Student: The target is XapR, a bacterial DNA-binding transcriptional activator: MERVHRIDLKLLRYFLAVAEELHFGRAAARLNMSQPPLSIHVKELENQLGTPLFVRHSRSVALTHAGKILMEESRRLLFSANQAFAARGTDRTR

The starting binder is a nanobody, numbered sequentially along its chain: QVQLVESGGGLVQAGGSLRLSCTASGYTFNIFVMAWYRQAPGKERELVAAIFSGGLTLYADSVKGRFTISRDNTKNTVSLQMDSLKPEDTAVYYCNALPPGSTGPEGDEFWGQGTQVTVSS

In silico complex, binder last:
């Protein structure tokens, strides 16, 4: 029942970067990291969800149908998390 | 081949509840992403809710807080509990099973025949 809020928001950030770039190298650059750890984190998310989120062809990356579903929700979850984080940061003196 | 059979549709008054069920026959139900879609006349089919094999649930904004998707892998069943129904929820509801790696609605996904839900005011 509580599995949904156990997903690490960092993994969703990594996933969303790849989903928007459709390229692991550009996503890694956007995140200021190297590609190998990014690929590992995306695979970790796929393992937690039990399904691939990307399909690789020889020179391209595409979302699976499950990946398209998750992309929309990732934007909403990360937006909500950023607002909660910002509120906590401004509330630290209270 | 996987076959999906929906049940639980019908006519209900606004504010009422329905529970849709979808039972899969065939192999490997536990590795599929399961989803409910709906299509109202003259509108595009839209995602209502999805449940991943790892347990993550996702909902369209229009149904959050009112609908609950769940799955029982021992019975090969995905369910959609629909509470606080509105006339705007009137549509044909389709069960959808996504094998790992599927990229679209082509023949590597499975769909039920649909069940009508009608919400009267």
């Amino acid at each position: 029942m509580e599995r949904v809020h156990r997903i690490d928001l960092k993994l969703l950030r990594y996933f969303l970067a790849v989903a928007e770039e459709l390229h692991f190298g550009r996503a890694a650059a956007r995140l200021n990291m190297s590609q190998p750890p990014l690929s590992i984190h995306v695979k970790e998310l796929e393992n937690q969800l039990g399904t691939p989120l990307f399909v690789r062809h020889s020179r391209s990356v595409a979302l699976t149908h499950a990946g398209k579903i998750l992309m929309e929700e990732s934007r909403r979850l990360l937006f909500s998390a950023n607002q909660a984080f910002a509120a906590r940061g401004t509330d630290r003196t209270r | 081949q996987v076959q999906l059979v929906e049940s639980g549709g019908g006519l209900v008054q606004a504010g009422g509840s329905l529970r849709l069920s979808c039972t899969a026959s065939g192999y490997t139900f536990n590795i599929f992403v399961m989803a409910w879609y709906r299509q109202a006349p003259g509108k595009e089919r839209e995602l209502v809710a999805a449940i991943f094999s790892g347990g993550l649930t996702l909902y369209a904004d229009s149904v959050k807080g009112r609908f609950t998707i769940s799955r029982d892998n021992t019975k090969n069943t995905v369910s959609l509990q629909m509470d606080s129904l509105k006339p705007e929820d009137t549509a044909v509801y389709y069960c959808n099973a996504l094998p790992p790696g599927s990229t679209g609605p082509e023949g590597d996904e499975f769909w039920g025949q649909g069940t009508q839900v009608t919400v009267s005011s």

Where do they meet?

Tutor: Every structure and outcome here is computed, with no binding measured. The site is mostly helical, with a loop running from the target's Gly50 to Leu53. The binder's CDR2 lies against target Ile7, Leu49 to Thr51, Ile69 and Glu73. Its CDR3 reaches target Pro52, Val55, His65 and Lys68, and its framework Tyr37 also hydrogen-bonds to His65.

Student: What about G55S with P100K? In the binder, CDR2's Gly55 has no steady contact, while CDR3's Pro100 rests on target Pro52.

Tutor: The pair is predicted to impair binding severely, and no reliable pose emerges. Losing glycine's flexibility or proline's rigidity could be responsible, but the two cannot be separated here.

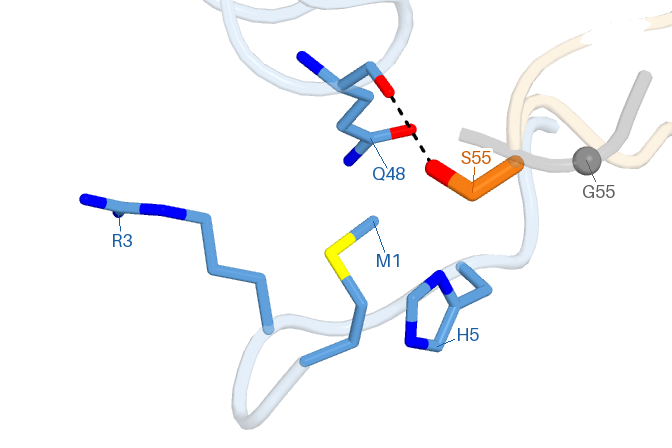
G55S near target Met1, Arg3, His5 and Gln48, with the old side chain gray, the new one orange and target residues blue. Each close-up shows one of several predicted models, with close polar atoms joined by dashes; the text counts only contacts that most of the models share.

Student: Back on the starting design, G104H changes a CDR3 glycine that only grazes target His65.

Tutor: The modelled interface deteriorates sharply, leaving the binder's position uncertain. So faint a contact explains little; perhaps the loop needs a backbone shape that glycine adopts easily.

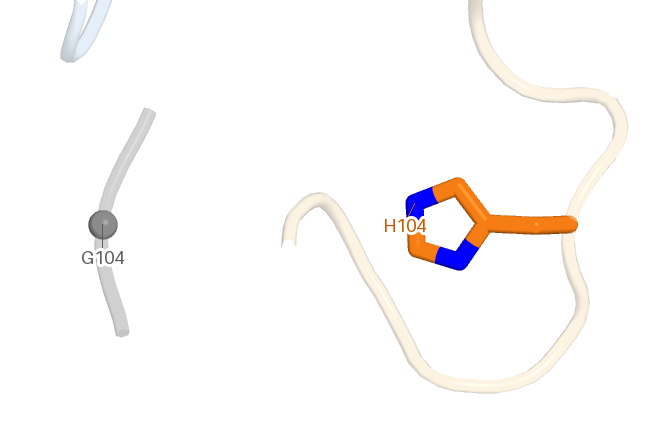
G104H overlaid on the earlier pose, with no target residue close enough to draw.

Student: And L56G with T57D in CDR2? Leu56 packs against target Ile7 and Leu49, and Thr57 brushes target Val4.

Tutor: This is a far poorer predicted binder, without a dependable pose. Glycine removes a side chain from a hydrophobic patch, a plausible cost, though the new negative charge could also matter.

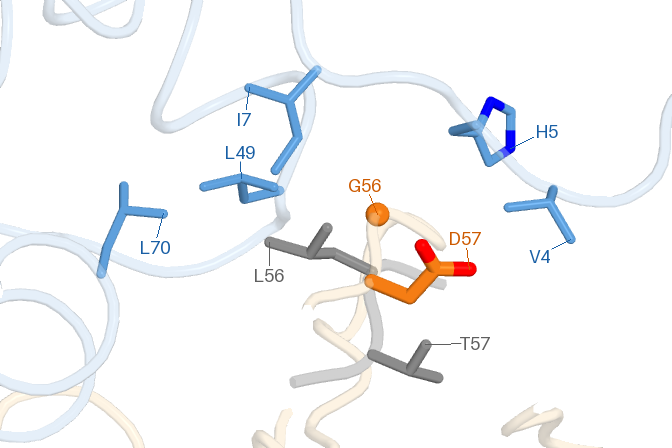
L56G and T57D with target Val4, His5, Ile7, Leu49 and Leu70.

Student: Asn96, at the base of CDR3, hardly reaches target His65. What does N96Y do?

Tutor: It is predicted to bind much more weakly, and cannot be placed with confidence. A bulky ring might crowd the binder residues gathered around that histidine.

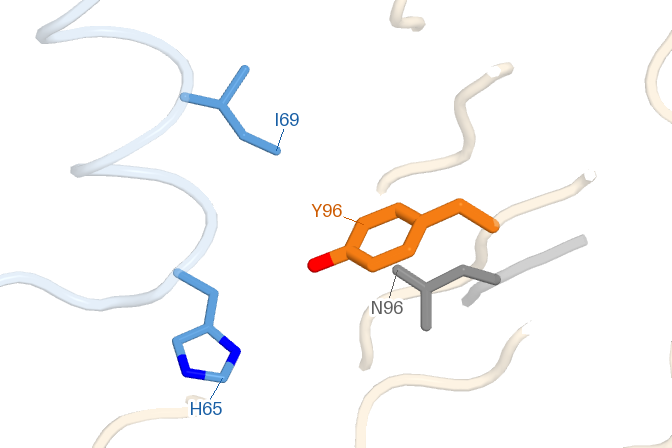
N96Y beside target His65 and Ile69.

Student: In CDR2, Gly54 forms a backbone-to-backbone hydrogen bond with target Leu49. How does G54S fare?

Tutor: It is a poorer predicted binder, with no trustworthy pose. Serine has the same backbone groups, so the contacts do not explain why.

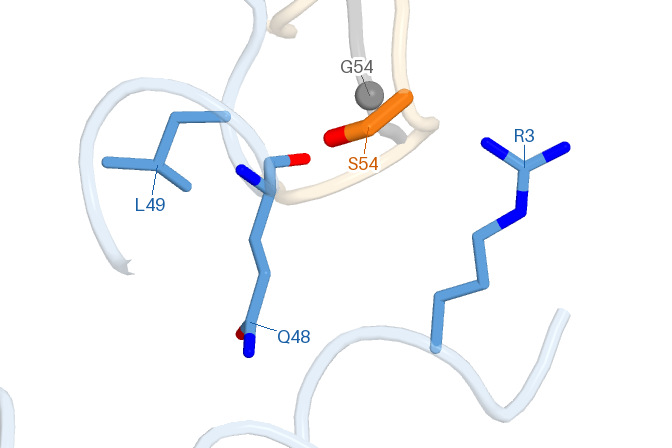
G54S overlaid on the earlier pose, near target Arg3, Gln48 and Leu49.

Student: G101L changes a CDR3 glycine that skims target Pro52, Val55 and Thr64. What follows?

Tutor: The modelled interface deteriorates greatly, and no clear pose remains. Although hydrophobic neighbours could suit leucine, the loop may lie too close to the target to admit it.

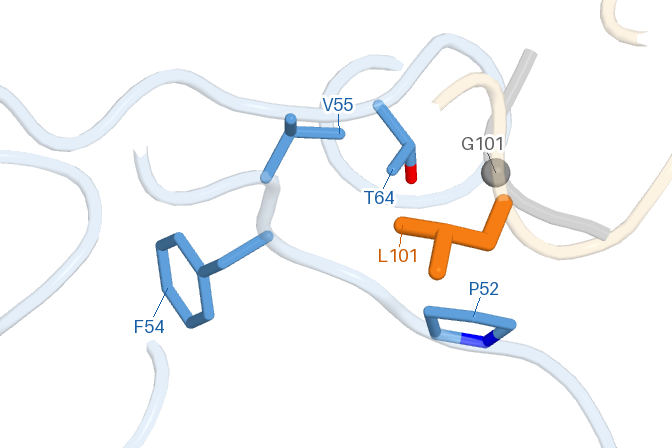
G101L overlaid on the earlier pose, with target Pro52, Phe54, Val55 and Thr64.

Student: Consider L58P with S102R. CDR2's Leu58 leans on target Glu73, and CDR3's Ser102 bonds backbone to backbone with target His65.

Tutor: Together they are predicted to impair binding badly, with no convincing placement. Proline may distort the CDR2 strand, or arginine may disturb CDR3's approach to the histidine.

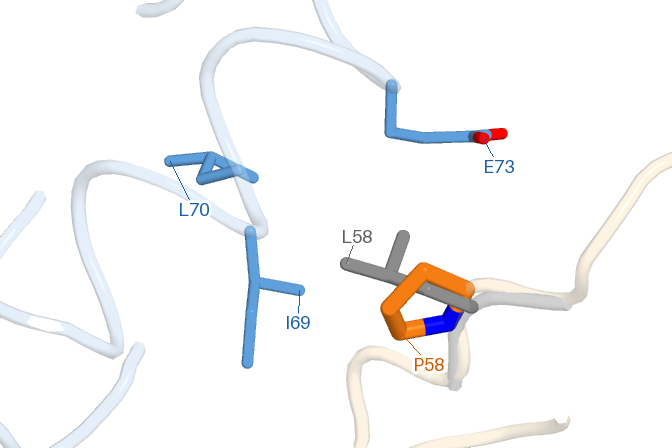
L58P overlaid on the earlier pose, facing target Ile69, Leu70 and Glu73.

Student: What about P100F alone, at the binder proline resting on target Pro52?

Tutor: That variant is predicted to bind far more weakly, and its pose is unresolved. Both phenylalanine and the earlier lysine free a backbone that proline restrains, so I suspect its compact ring helps shape CDR3.

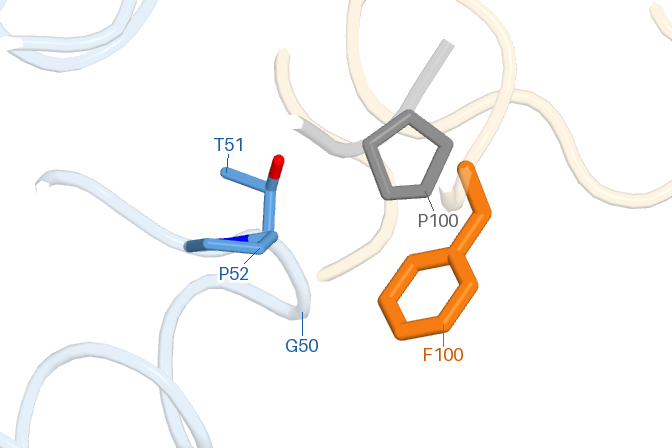
P100F overlaid on the earlier pose, by target Gly50, Thr51 and Pro52.

Student: Still on the starting design, T57K changes the CDR2 threonine that brushes target Val4.

Tutor: This is predicted to improve binding, and it becomes the best design so far. Lys57 makes no steady contact, so the contacts leave the gain unexplained. A loose attraction to the target's nearby Glu2 is one possibility.

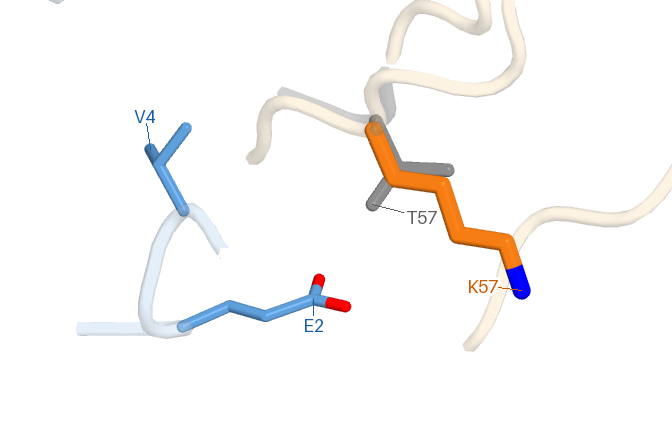
T57K near target Glu2 and Val4.

Student: With Lys57 kept, the binder's Leu56 packs against target Leu49. What happens with L56V?

Tutor: The modelled interface deteriorates markedly, with no secure pose. Valine is still hydrophobic, but it is shorter and branches next to the backbone, so it may fit this patch less well.

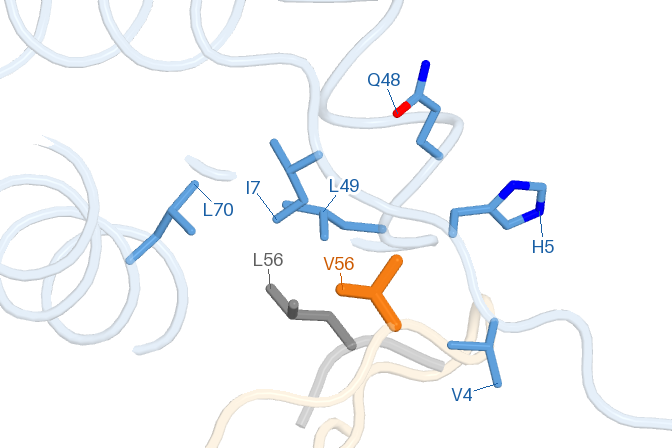
L56V among target Val4, His5, Ile7, Gln48, Leu49 and Leu70.

Student: And G54R with P105Y? The binder's Gly54 has its backbone bond to target Leu49, while CDR3's Pro105 has no lasting contact.

Tutor: The result is a far better predicted binder, now the best design so far. Arg54 hydrogen-bonds to the backbone of target Asn47 and lies along Leu49 and Gly50. Binder Leu98 gains contact with target Ala66, while binder Phe52 loses target Ile69. Arginine's long stem and polar tip may suit this exposed helix end in a way serine cannot. Tyr105 makes no steady contact but could influence the loop, so credit stays with the pair.

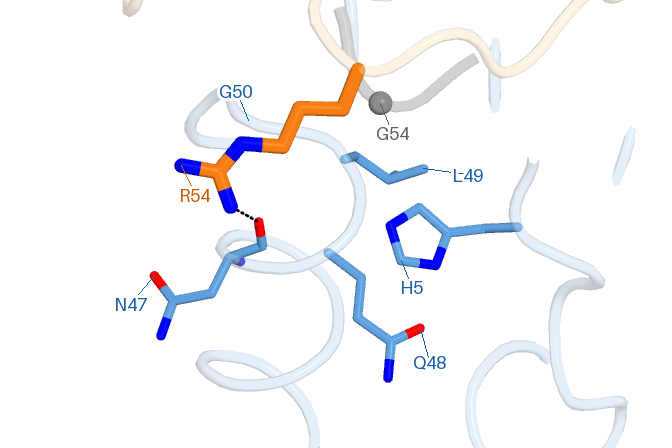
G54R with target His5, Asn47, Gln48, Leu49 and Gly50.

Student: From that design, what about R54G with L56V? Arg54 has the contacts you just described, and Leu56 touches target Ile7 and Leu49.

Tutor: The variant is predicted to bind much more weakly. Gly54 regains the backbone bond to target Leu49, and Val56 touches target His5, Ile7 and Leu49, but binder Phe52 loses target Ala66. Valine is already unfavourable alone, so this does not isolate arginine's value.

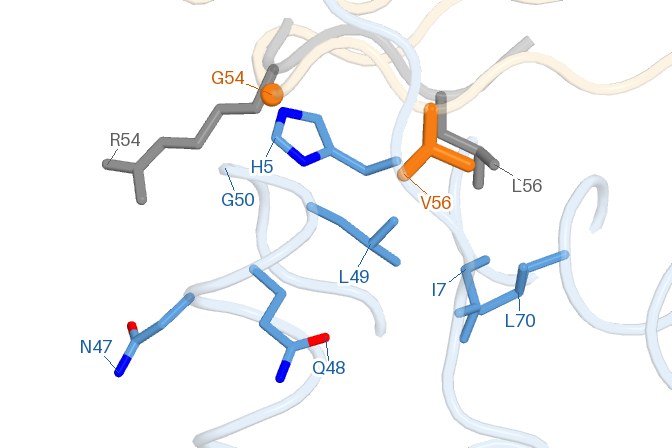
R54G and L56V with target His5, Ile7, Asn47 to Gly50 and Leu70.

Student: Returning to the best design so far, N96R changes the binder asparagine at the fringe of target His65.

Tutor: It is predicted to impair binding. Arg96 and the backbone of binder Gly104 both gain hydrogen bonds to His65. However, binder Tyr37 loses its own, and binder Leu47 and Ala50 come off target Ile69. As with tyrosine, a large residue here seems to cost more than it adds.

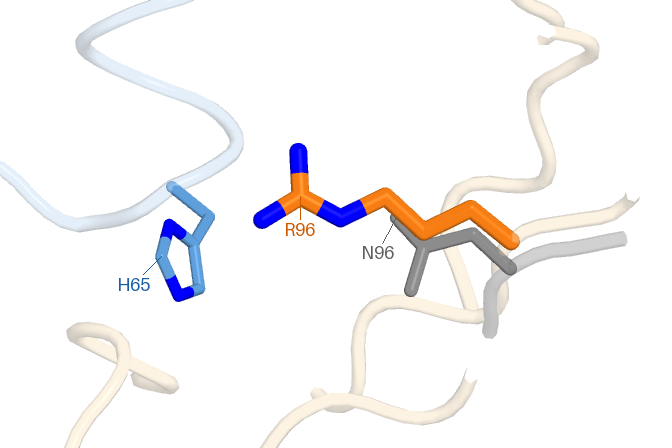
N96R beside target His65.

Student: The binder's Leu58 now sits against target Leu70 and Glu73. How does L58Y compare?

Tutor: It makes a much poorer predicted binder. Tyr58 packs against target Ile69, Glu73 and Arg76 and hydrogen-bonds to Glu72, but no longer touches Leu70. The ring seems to trade hydrophobic packing for exposed polar contacts, which compete with water.

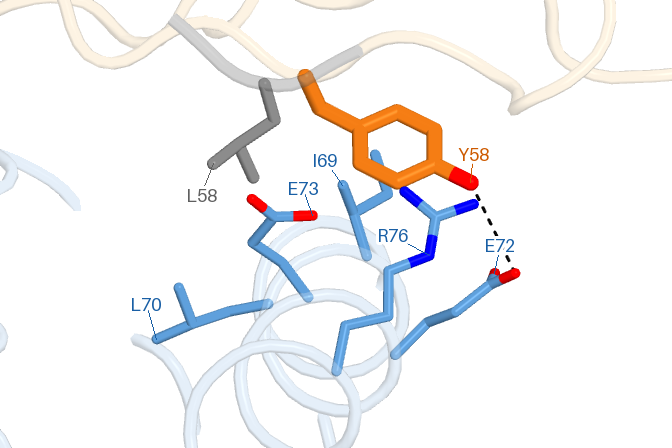
L58Y against target Ile69, Leu70, Glu72, Glu73 and Arg76.

Student: What of R54G with L98R? Arg54 engages target Asn47, Leu49 and Gly50, and CDR3's Leu98 covers target His65 and Ala66.

Tutor: The modelled interface deteriorates drastically, and the binder finds no reliable position. Stripping the side chain from 54 and putting a charge into the packing at 98 could each contribute.

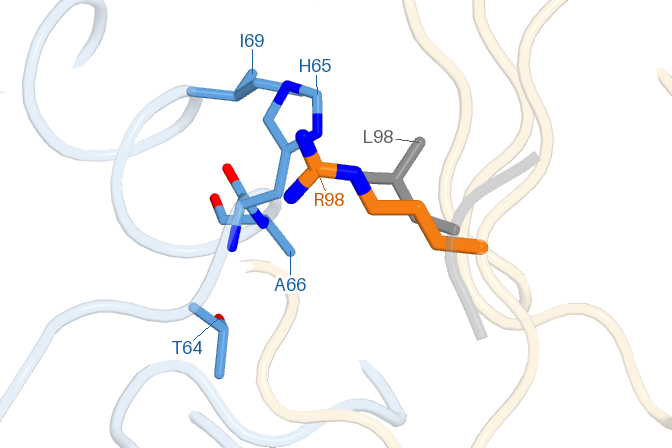
L98R overlaid on the earlier pose, near target Thr64, His65, Ala66 and Ile69.

Student: And G55Q with L56I in CDR2? Gly55 has no steady partner, while Leu56 still meets target Ile7 and Leu49.

Tutor: These are predicted to impair binding heavily, leaving the pose in doubt. Isoleucine branches near the backbone as valine does, and glutamine may strain the turn. Either could be the cause.

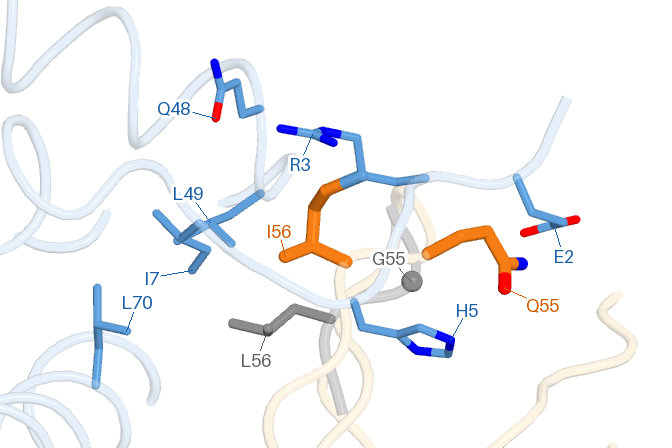
G55Q and L56I with target Glu2, Arg3, His5, Ile7, Gln48, Leu49 and Leu70.

Student: What about S53P with L58I, also in CDR2? Ser53 hydrogen-bonds to the backbone of target Leu49 and Gly50, and Leu58 contacts target Leu70 and Glu73.

Tutor: The modelled interface improves, making this the best design so far. Pro53 gives up those bonds and packs against target Gly50 and Thr51. Ile58 keeps leucine's partners and adds target Ile69, while binder Arg54 gains a backbone-to-backbone bond with target Leu49. A stiffer loop and snugger packing may both help, but neither change appears alone.

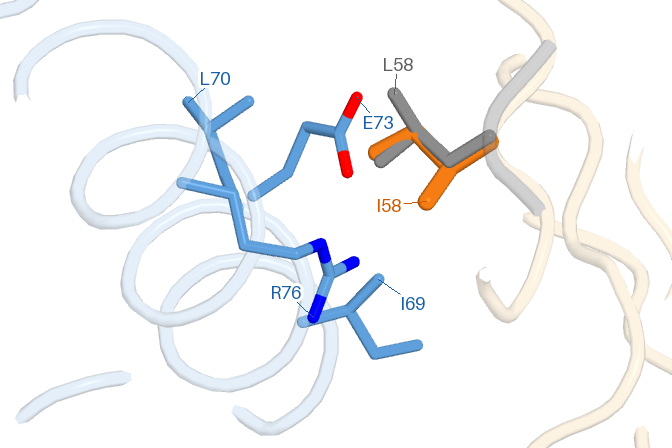
L58I against target Ile69, Leu70, Glu73 and Arg76.

Student: Building on that, consider R54Y with L98H. Arg54 lies along target Gln48 to Gly50 and has that backbone bond, while Leu98 presses on target His65.

Tutor: This is a far poorer predicted binder, lacking a credible pose. Tyrosine may be too rigid to follow the target's surface, or histidine too polar to replace leucine.

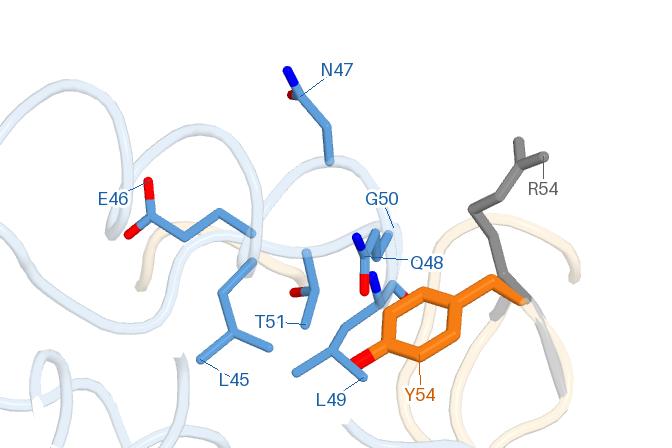
R54Y overlaid on the earlier pose, along target Leu45 to Thr51.

Student: And P53E with L98G? The binder's Pro53 rests on target Gly50 and Thr51, and its Leu98 on target His65.

Tutor: The variant is predicted to bind far more weakly, and the pose shifts. Glu53 has no steady contact, while Gly98 bonds to His65 through its backbone. Binder Val33 moves from target Thr51 to His65 and Ala66, and binder Phe32 takes over Thr51. Binder Tyr37 loses its bond to His65, and binder Leu47 leaves target Ile69. Removing packing from both loops probably lets the nanobody slide.

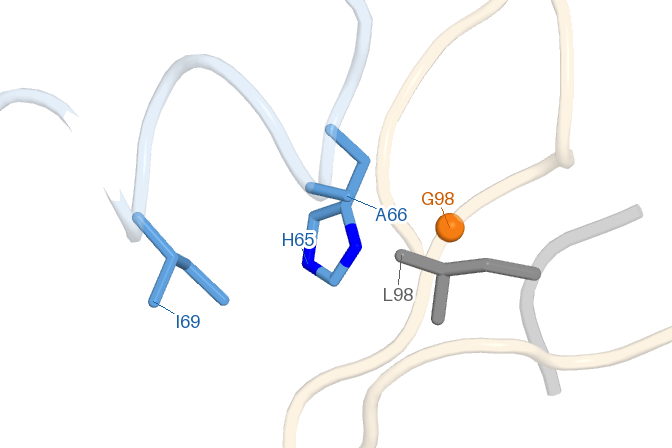
L98G near target His65, Ala66 and Ile69.

Student: Which design comes out best overall?

Tutor: The one carrying S53P, G54R, T57K, L58I and P105Y. It is a far better predicted binder than the start, with a confidently modelled interface: QVQLVESGGGLVQAGGSLRLSCTASGYTFNIFVMAWYRQAPGKERELVAAIFPRGLKIYADSVKGRFTISRDNTKNTVSLQMDSLKPEDTAVYYCNALPPGSTGYEGDEFWGQGTQVTVSS

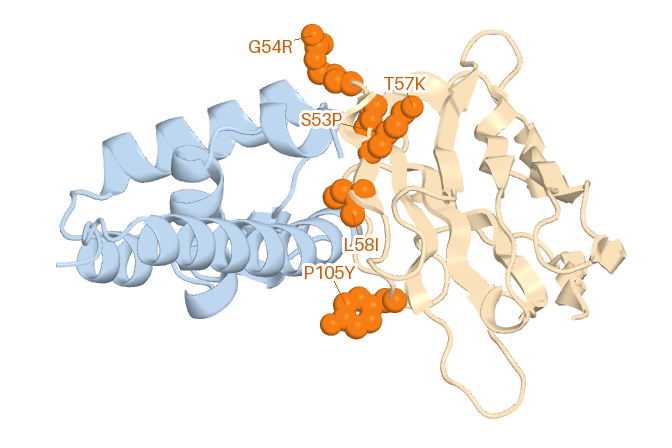
The final complex, with the target pale blue, the binder pale orange and side chains that differ from the start as orange spheres.

Student: So what does this target want from a binder?

Tutor: The predictions favor close packing and backbone hydrogen bonds around two areas. Along the target's Gln48 to Thr51, they favor binder Phe52, compact Pro53 and long, flexible Arg54, with leucine at 56 reaching target Ile7 and Leu49. The proline and arginine each arrive with another change, so their individual worth is uncertain.

On the target helix that begins at His65, they favor a hydrophobic Leu98 against the histidine, with hydrogen bonds from binder Tyr37, Glu109 and the Ser102 backbone. Binder Leu47, Ala50 and an aliphatic residue at 58 cover target Ile69, and binder Asp61 forms a salt bridge with target Arg76. Between the two areas, binder Pro100 rests on target Pro52. Lysine is favored at binder position 57, despite having no steady contact.

The predictions argue against valine at 56, serine at 54, tyrosine at 58, phenylalanine at 100, and bulky residues at 96, 101 or 104. Replacing Gly55 or Leu98 also looks risky, though that evidence comes only from paired changes. Above all, they discourage adding a hydrogen bond at the expense of existing packing.